A proline flanked by two leucines, with a tryptophan just before them, marks a hydrophobic stretch of strand in our target, a peptidase A2 domain-containing protein. Its prospective partner is a minibinder of 66 residues.

The target sequence: MTITRFPYKRIRGIDQPIIPIGLEMNDLWLPLEVYIDTGAEYTVIESRIAESVGFNYRQGKRIYLKVGNGSLITVYLNRLNLQLGKIRLLCRVGFSDQLNVNYNILGKVDIFEKFKVCFAQAERMITFEKIKESS

The starting binder: MDFDDEEEFFELLKYMEILKNIKIEDEEFKEKVKKLIKEISDKLELDYEDVAKLVKAYIELKKSNQ

Computed backbone of the complex, before any changes:
């Protein structure tokens, strides 16, 4: 059983659920910060990050996601290795040049579906416990 | 380049914040970047060339945000 803990990141006096991950693109593991968003269907990363390492993210499946204001953004899904603490996962990662927030988003598909996630805001800790499949 | 745990990612991200604050127009930019690569490599016990590749990717990202 693997349990990974992350502290909240304090921004302007408020603890935010922002954690580091690793994302492998073109044989380079790139450290990134992501906002843990339980309302997000997919993990979505700003496309300029892919461009910075020359990764052709447009080769992925094009989908359209509805964002908080009801508008649609274009997202390209790519299967990439993602590292969460000591755990490495092959997961669908979306890239978009229309992501208009100051942070990348960690979402449900291939991530929250595989973990028990505990948000202990009062203790300033977030815990990911990998869920074992039946054997 | 492999990372052993989340603590290394935290430390790398702290260094990437330092990199963000180095102005590309700074006449000492290249020297400051070289020193940063060496510091990261030494402190985190990572291969210098692998760290250099990572730092170069962040410089490209920094330029694309201008």

A script picks the edits, and each candidate is built on and compared with the best design so far, the incumbent. All structures and changes in binding here come from computer prediction, and none is measured at the bench.

## Candidate 1: L61N

Putting asparagine in place of Leu61, in the binder's third helix, decreases predicted affinity. Neither version can be placed reliably on the target, so contacts cannot explain the result. Asparagine is more polar than leucine and less suited to a helix, and either property might matter.

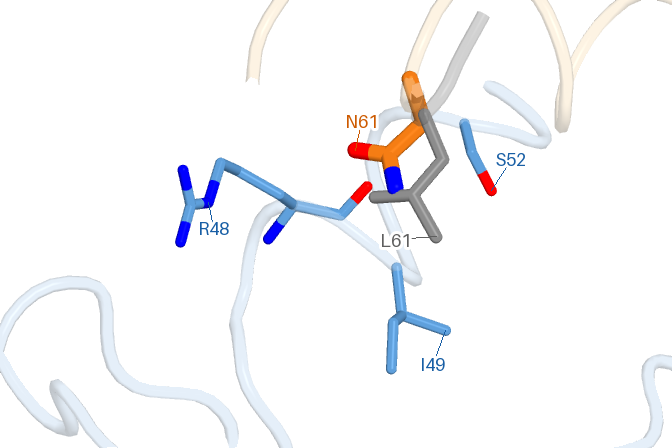
L61N near target Arg48, Ile49 and Ser52, with the old side chain in gray, the new one in orange and target residues in blue. Dashes in these pictures mark polar contacts in a single prediction; the discussion ignores those that don't recur across predictions.

## Candidate 2: A57M

A57M lengthens a small side chain in the same helix, and predicted affinity again decreases. There is still no dependable binding arrangement to interpret, and the starting design remains the incumbent.

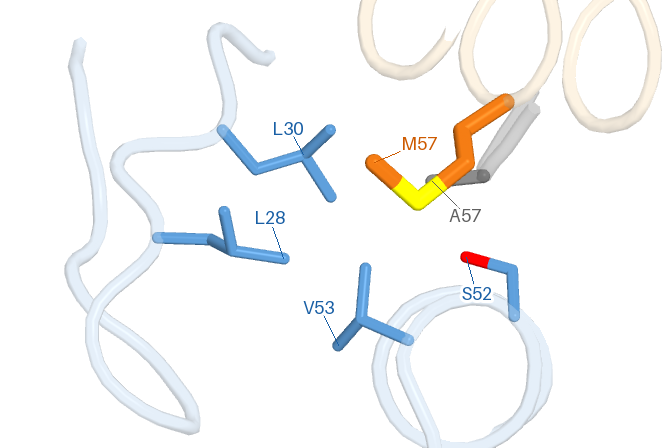
A57M with target Leu28, Leu30, Ser52 and Val53.

## Candidate 3: F10Y

With F10Y, which adds a hydroxyl to a ring in the binder's first helix, predicted affinity increases. The binder now has a defined position, with its Tyr10 against target Phe6, Pro7 and Pro20. Aromatic rings generally pack well against prolines, and tyrosine's polar tip may suit a partly exposed site, though no hydrogen bond appears to explain the gain. The edit carries forward.

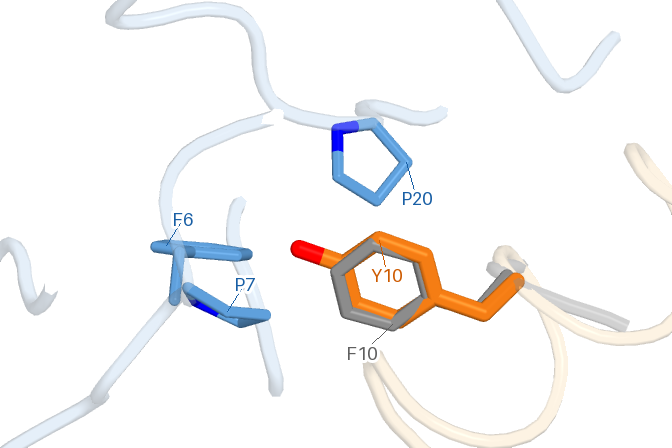
F10Y beside target Phe6, Pro7 and Pro20.

## Candidate 4: L54E and N65D

L54E and N65D put two acids in the third helix, and predicted affinity decreases sharply. In the incumbent, Leu54 rests on target Leu30 and Pro31, while binder Asn65 hydrogen bonds to target Arg48. The candidate has no reliable placement. A charge on that hydrophobic patch is a plausible cause, but the two edits cannot be separated.

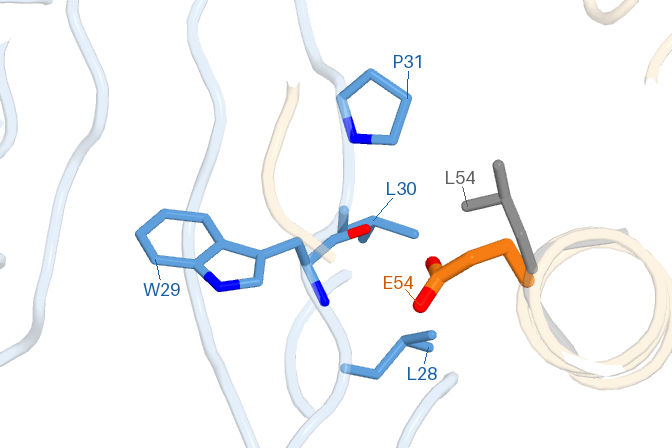
L54E, overlaid on the earlier design's pose, with target Leu28, Trp29, Leu30 and Pro31.

## Candidate 5: D2E and E60K

Pairing D2E in the binder's opening loop with E60K in its third helix brings a large increase in predicted affinity. Binder Glu2 keeps the aspartate's salt bridge to target Arg88 and now also packs against it. Binder Lys60 lies on target Ser52, as the glutamate does, and binder Phe9 gains contact with target Pro31.

The longer acid may reach the arginine more comfortably, and the charge reversal may help an acidic binder electrostatically. Neither can take sole credit, and both enter the incumbent.

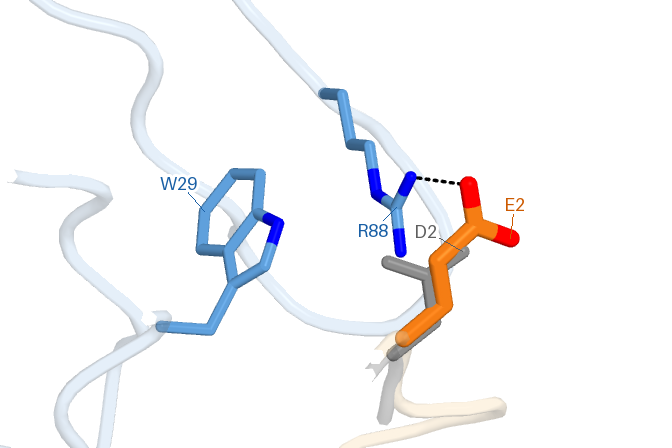
D2E with target Trp29 and Arg88.

## Candidate 6: E6L

Predicted affinity decreases when E6L replaces an acid in the first helix. Binder Glu6 touches target Thr4 and Phe6, whereas leucine keeps only the latter. Binder Phe3 gains target Pro31, but binder Asp5, Phe9 and Tyr10 lose target Lys86, Pro31 and Phe6, respectively. The branched side chain seems to unsettle the surrounding fit.

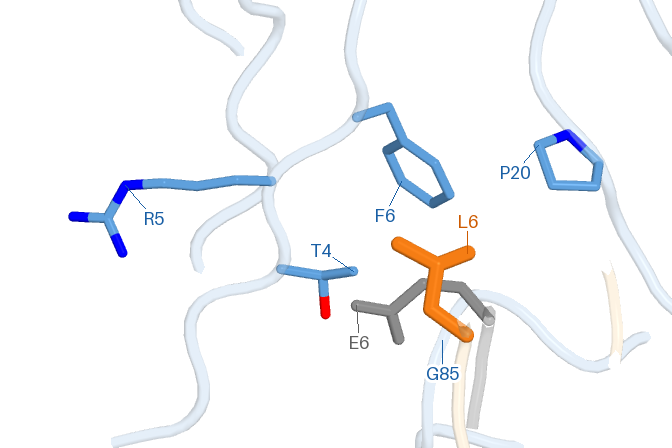
E6L among target Thr4, Arg5, Phe6, Pro20 and Gly85.

## Candidate 7: K53I

K53I, in the third helix, causes a steep decrease in predicted affinity. Binder Lys53 only grazes target Leu28, yet with isoleucine the binder's position becomes uncertain. So light a contact does not explain the loss; lysine may instead matter to the binder's own helix or charge balance.

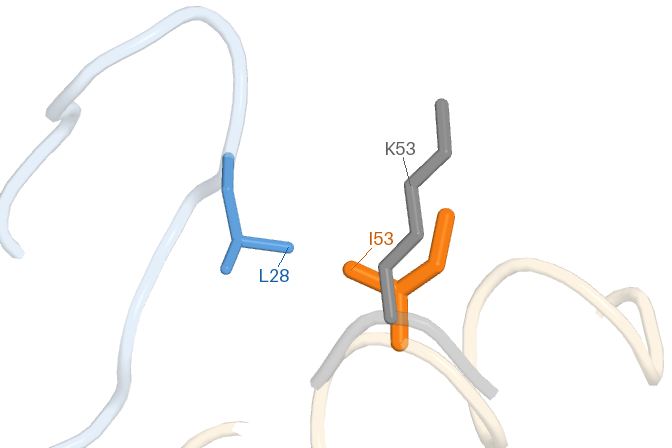
K53I next to target Leu28.

## Candidate 8: A57S

A57S adds a hydroxyl in the third helix, and predicted affinity decreases greatly. Both alanine and serine sit against target Ser52. Elsewhere, binder Tyr58 loses its packing with target Pro31, while binder Leu13 picks up target Glu33. Serine's polarity or weaker helix preference may shift how the helices sit.

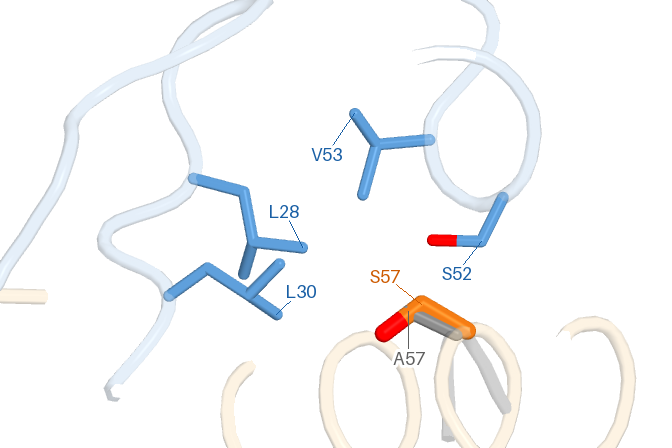
A57S with target Leu28, Leu30, Ser52 and Val53.

## Candidate 9: F9L

Trading a ring for a smaller hydrophobic group in the first helix, F9L increases predicted affinity. Binder Leu9 retains target Pro20, Ile21 and Pro31 but gives up Gly22 and Gln83. Meanwhile, binder Phe3 gains target Gly22 and Leu30, and binder Glu2 reaches target Trp29.

Leucine probably leaves room for the opening loop to settle, so a residue can touch less while its neighbors fit better. This candidate becomes the incumbent.

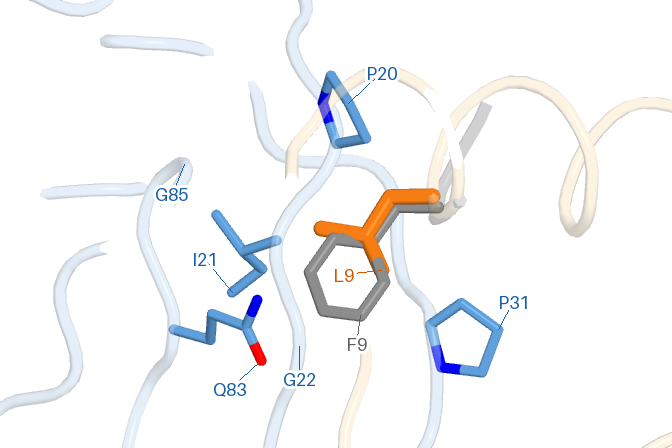
F9L amid target Pro20, Ile21, Gly22, Pro31, Gln83 and Gly85.

## Candidate 10: E6M and A57L

A large decrease in predicted affinity follows E6M and A57L. In the incumbent, Glu6 meets target Thr4, Phe6 and Gly85, and binder Ala57 now just brushes target Leu28, Leu30, Ser52 and Val53. The edited binder cannot be placed with confidence. Either edit could be responsible, since both positions also fare poorly in earlier single substitutions.

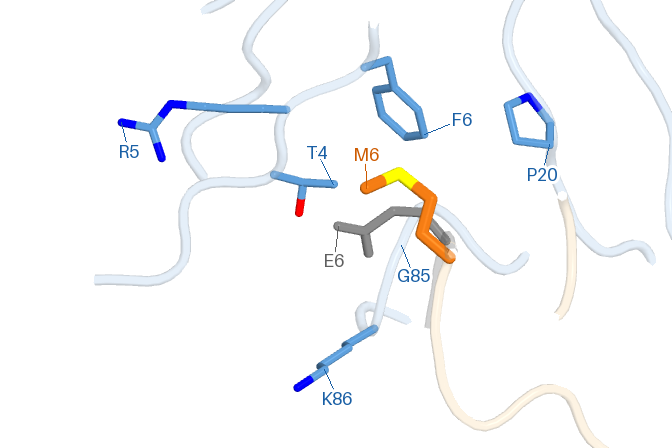
E6M with target residues including Thr4, Phe6 and Gly85.

## Candidate 11: L54Y

L54Y brings an aromatic ring into the third helix and strongly decreases predicted affinity. Tyrosine contacts target Leu30 and Pro31 just as leucine does, so the partners alone offer no explanation. The spot may prefer a compact, fully nonpolar side chain, which would also fit the candidate containing L54E.

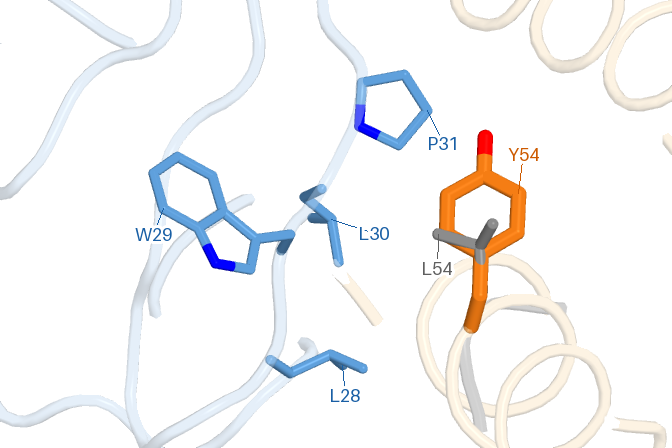
L54Y beside target Leu28, Trp29, Leu30 and Pro31.

## Candidate 12: L61P

When L61P places proline in the third helix, predicted affinity decreases sharply. Binder Leu61 lies against target Arg48 and Ile49, but proline makes no consistent contact. Binder Lys60 also leaves target Ser52, and binder Ser64 and Asn65 lose their hydrogen bonds to target Arg48. A new backbone hydrogen bond between binder Ala57 and target Ser52 does not compensate. Proline lacks the amide hydrogen a helix needs and probably distorts this end.

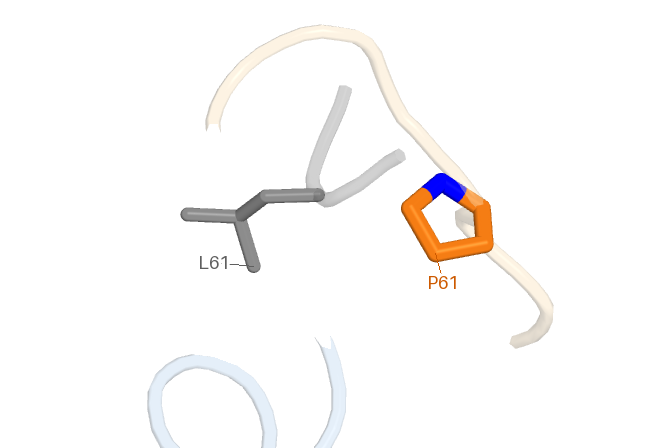
L61P, with the old binder overlaid on the new pose.

## Candidate 13: L13F and A57K

Together, L13F and A57K decrease predicted affinity by a wide margin. The incumbent's Leu13, in the first helix, nestles among target Pro20, Pro31 and Leu32, while its Ala57 only skims the target. With both enlarged, no trustworthy complex emerges. Crowding at either position is possible, as is a poorly placed charge.

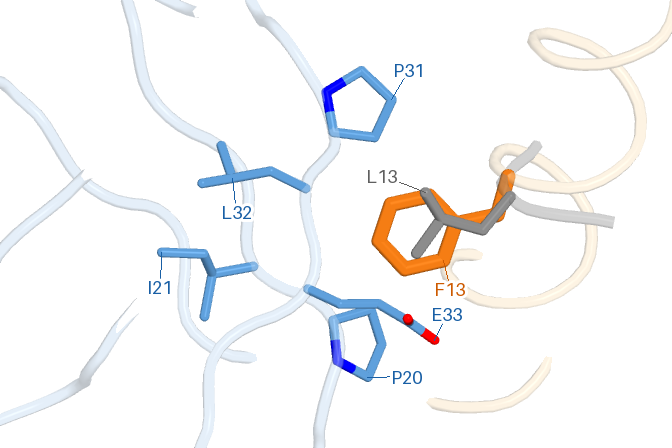
L13F with target Pro20, Ile21, Pro31, Leu32 and Glu33.

## Candidate 14: L9A and Y10H

L9A and Y10H shrink adjacent residues of the first helix, and predicted affinity decreases steeply. Binder Ala9 loses target Ile21 and scarcely reaches Pro20 and Pro31. Binder His10 loses target Phe6 and Pro7, keeping a faint touch on Pro20. Lost hydrophobic packing is the likely cost, though each edit's share is unknown.

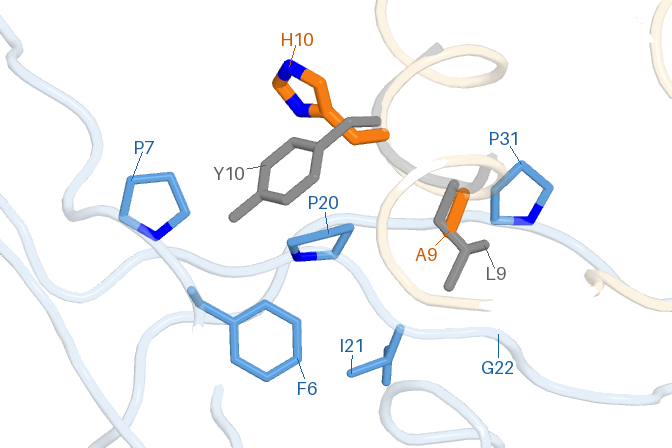
L9A and Y10H with target Phe6, Pro7, Pro20, Ile21, Gly22 and Pro31.

## Candidate 15: L9K and K60M

Predicted affinity decreases greatly with L9K and K60M. Binder Lys9 keeps target Pro20 and Ile21 and hydrogen bonds to the backbone of target Gly85, but leaves Pro31. Binder Met60 still meets target Ser52. Binder Phe3 loses its backbone hydrogen bond to target Arg88, and binder Glu6 loses target Thr4. The pattern suggests that a charge suits position 9 poorly, although K60M may contribute.

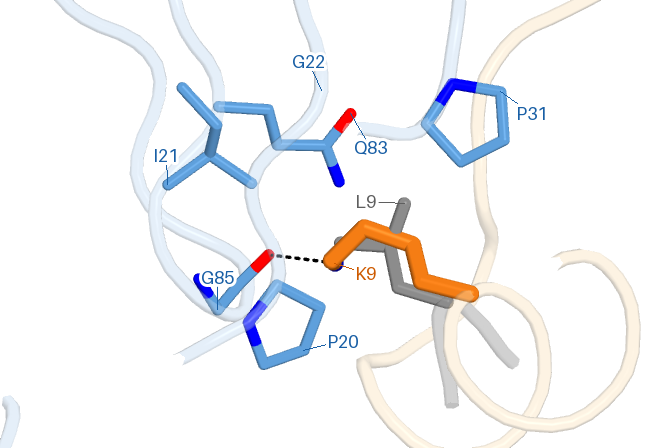
L9K among target Pro20, Ile21, Gly22, Pro31, Gln83 and Gly85.

## Candidate 16: K60Q

K60Q removes a positive charge from the third helix and leaves predicted affinity essentially unchanged. Glutamine rests on target Ser52 as lysine does, suggesting that this contact needs no positive charge. The incumbent keeps Lys60.

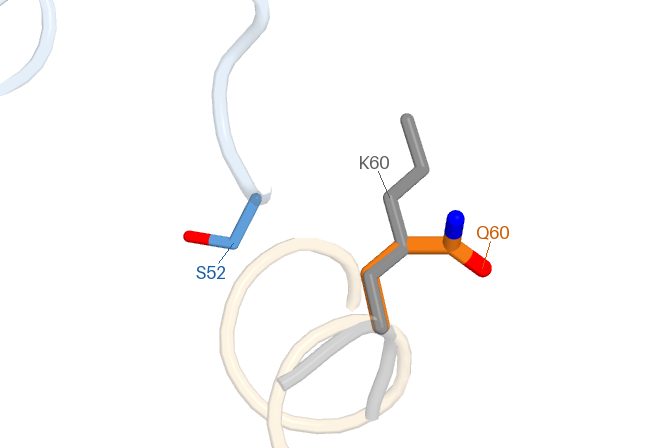
K60Q next to target Ser52.

## Candidate 17: F3Y

Predicted affinity holds about level with F3Y in the opening loop. Binder Tyr3 keeps the packing against target Trp29 and Pro31 and the backbone hydrogen bonds to target Gln83 and Arg88. It adds a hydrogen bond to the backbone of target Trp29 but loses Gly22 and Leu30, while binder Leu9 gains target Gln83. Gains and losses may cancel, and the incumbent retains Phe3.

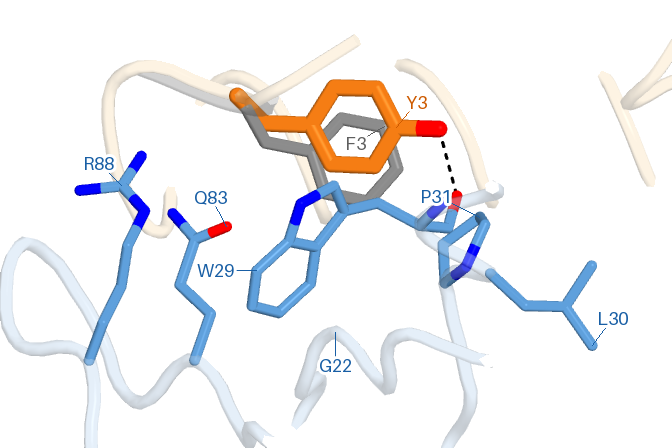
F3Y with target Gly22, Trp29, Leu30, Pro31, Gln83 and Arg88.

## The resulting design

The best design overall is candidate 9, which carries D2E, F9L, F10Y and E60K. Its predicted affinity is far above that of the start, and its interface is modelled with confidence.

Its sequence: MEFDDEEELYELLKYMEILKNIKIEDEEFKEKVKKLIKEISDKLELDYEDVAKLVKAYIKLKKSNQ

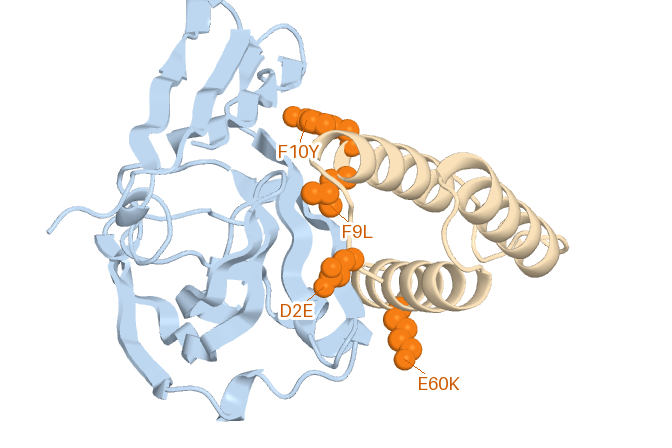
The final complex, with the target in pale blue, the binder in pale orange and side chains that differ from the start as orange spheres.

## What this target wants

The predictions favor close hydrophobic cover for target Pro31 and its surroundings. Binder Phe3, Leu9, Leu12, Leu13, Leu54 and Tyr58 all converge on that proline, and Tyr58 also hydrogen bonds to its backbone. Leucine does better than the aromatic alternatives tried at binder positions 9 and 54. Tyrosine is preferred at 10, against target Phe6, Pro7 and Pro20, while either phenylalanine or tyrosine serves at 3.

Two target arginines supply polar anchors. Arg88 pairs with an acid at binder position 2, and Arg48 meets binder Leu61, Ser64 and Asn65, where the predictions favor keeping the leucine and an intact helix. Lysine and glutamine do about equally well at 60.

The computed results also favor leaving binder Glu6, Lys53 and Ala57 alone, however modest the last two look by their contacts. They argue against proline in the third helix and, less certainly because those edits come in pairs, against charging positions 9 and 54 or shrinking 9 and 10.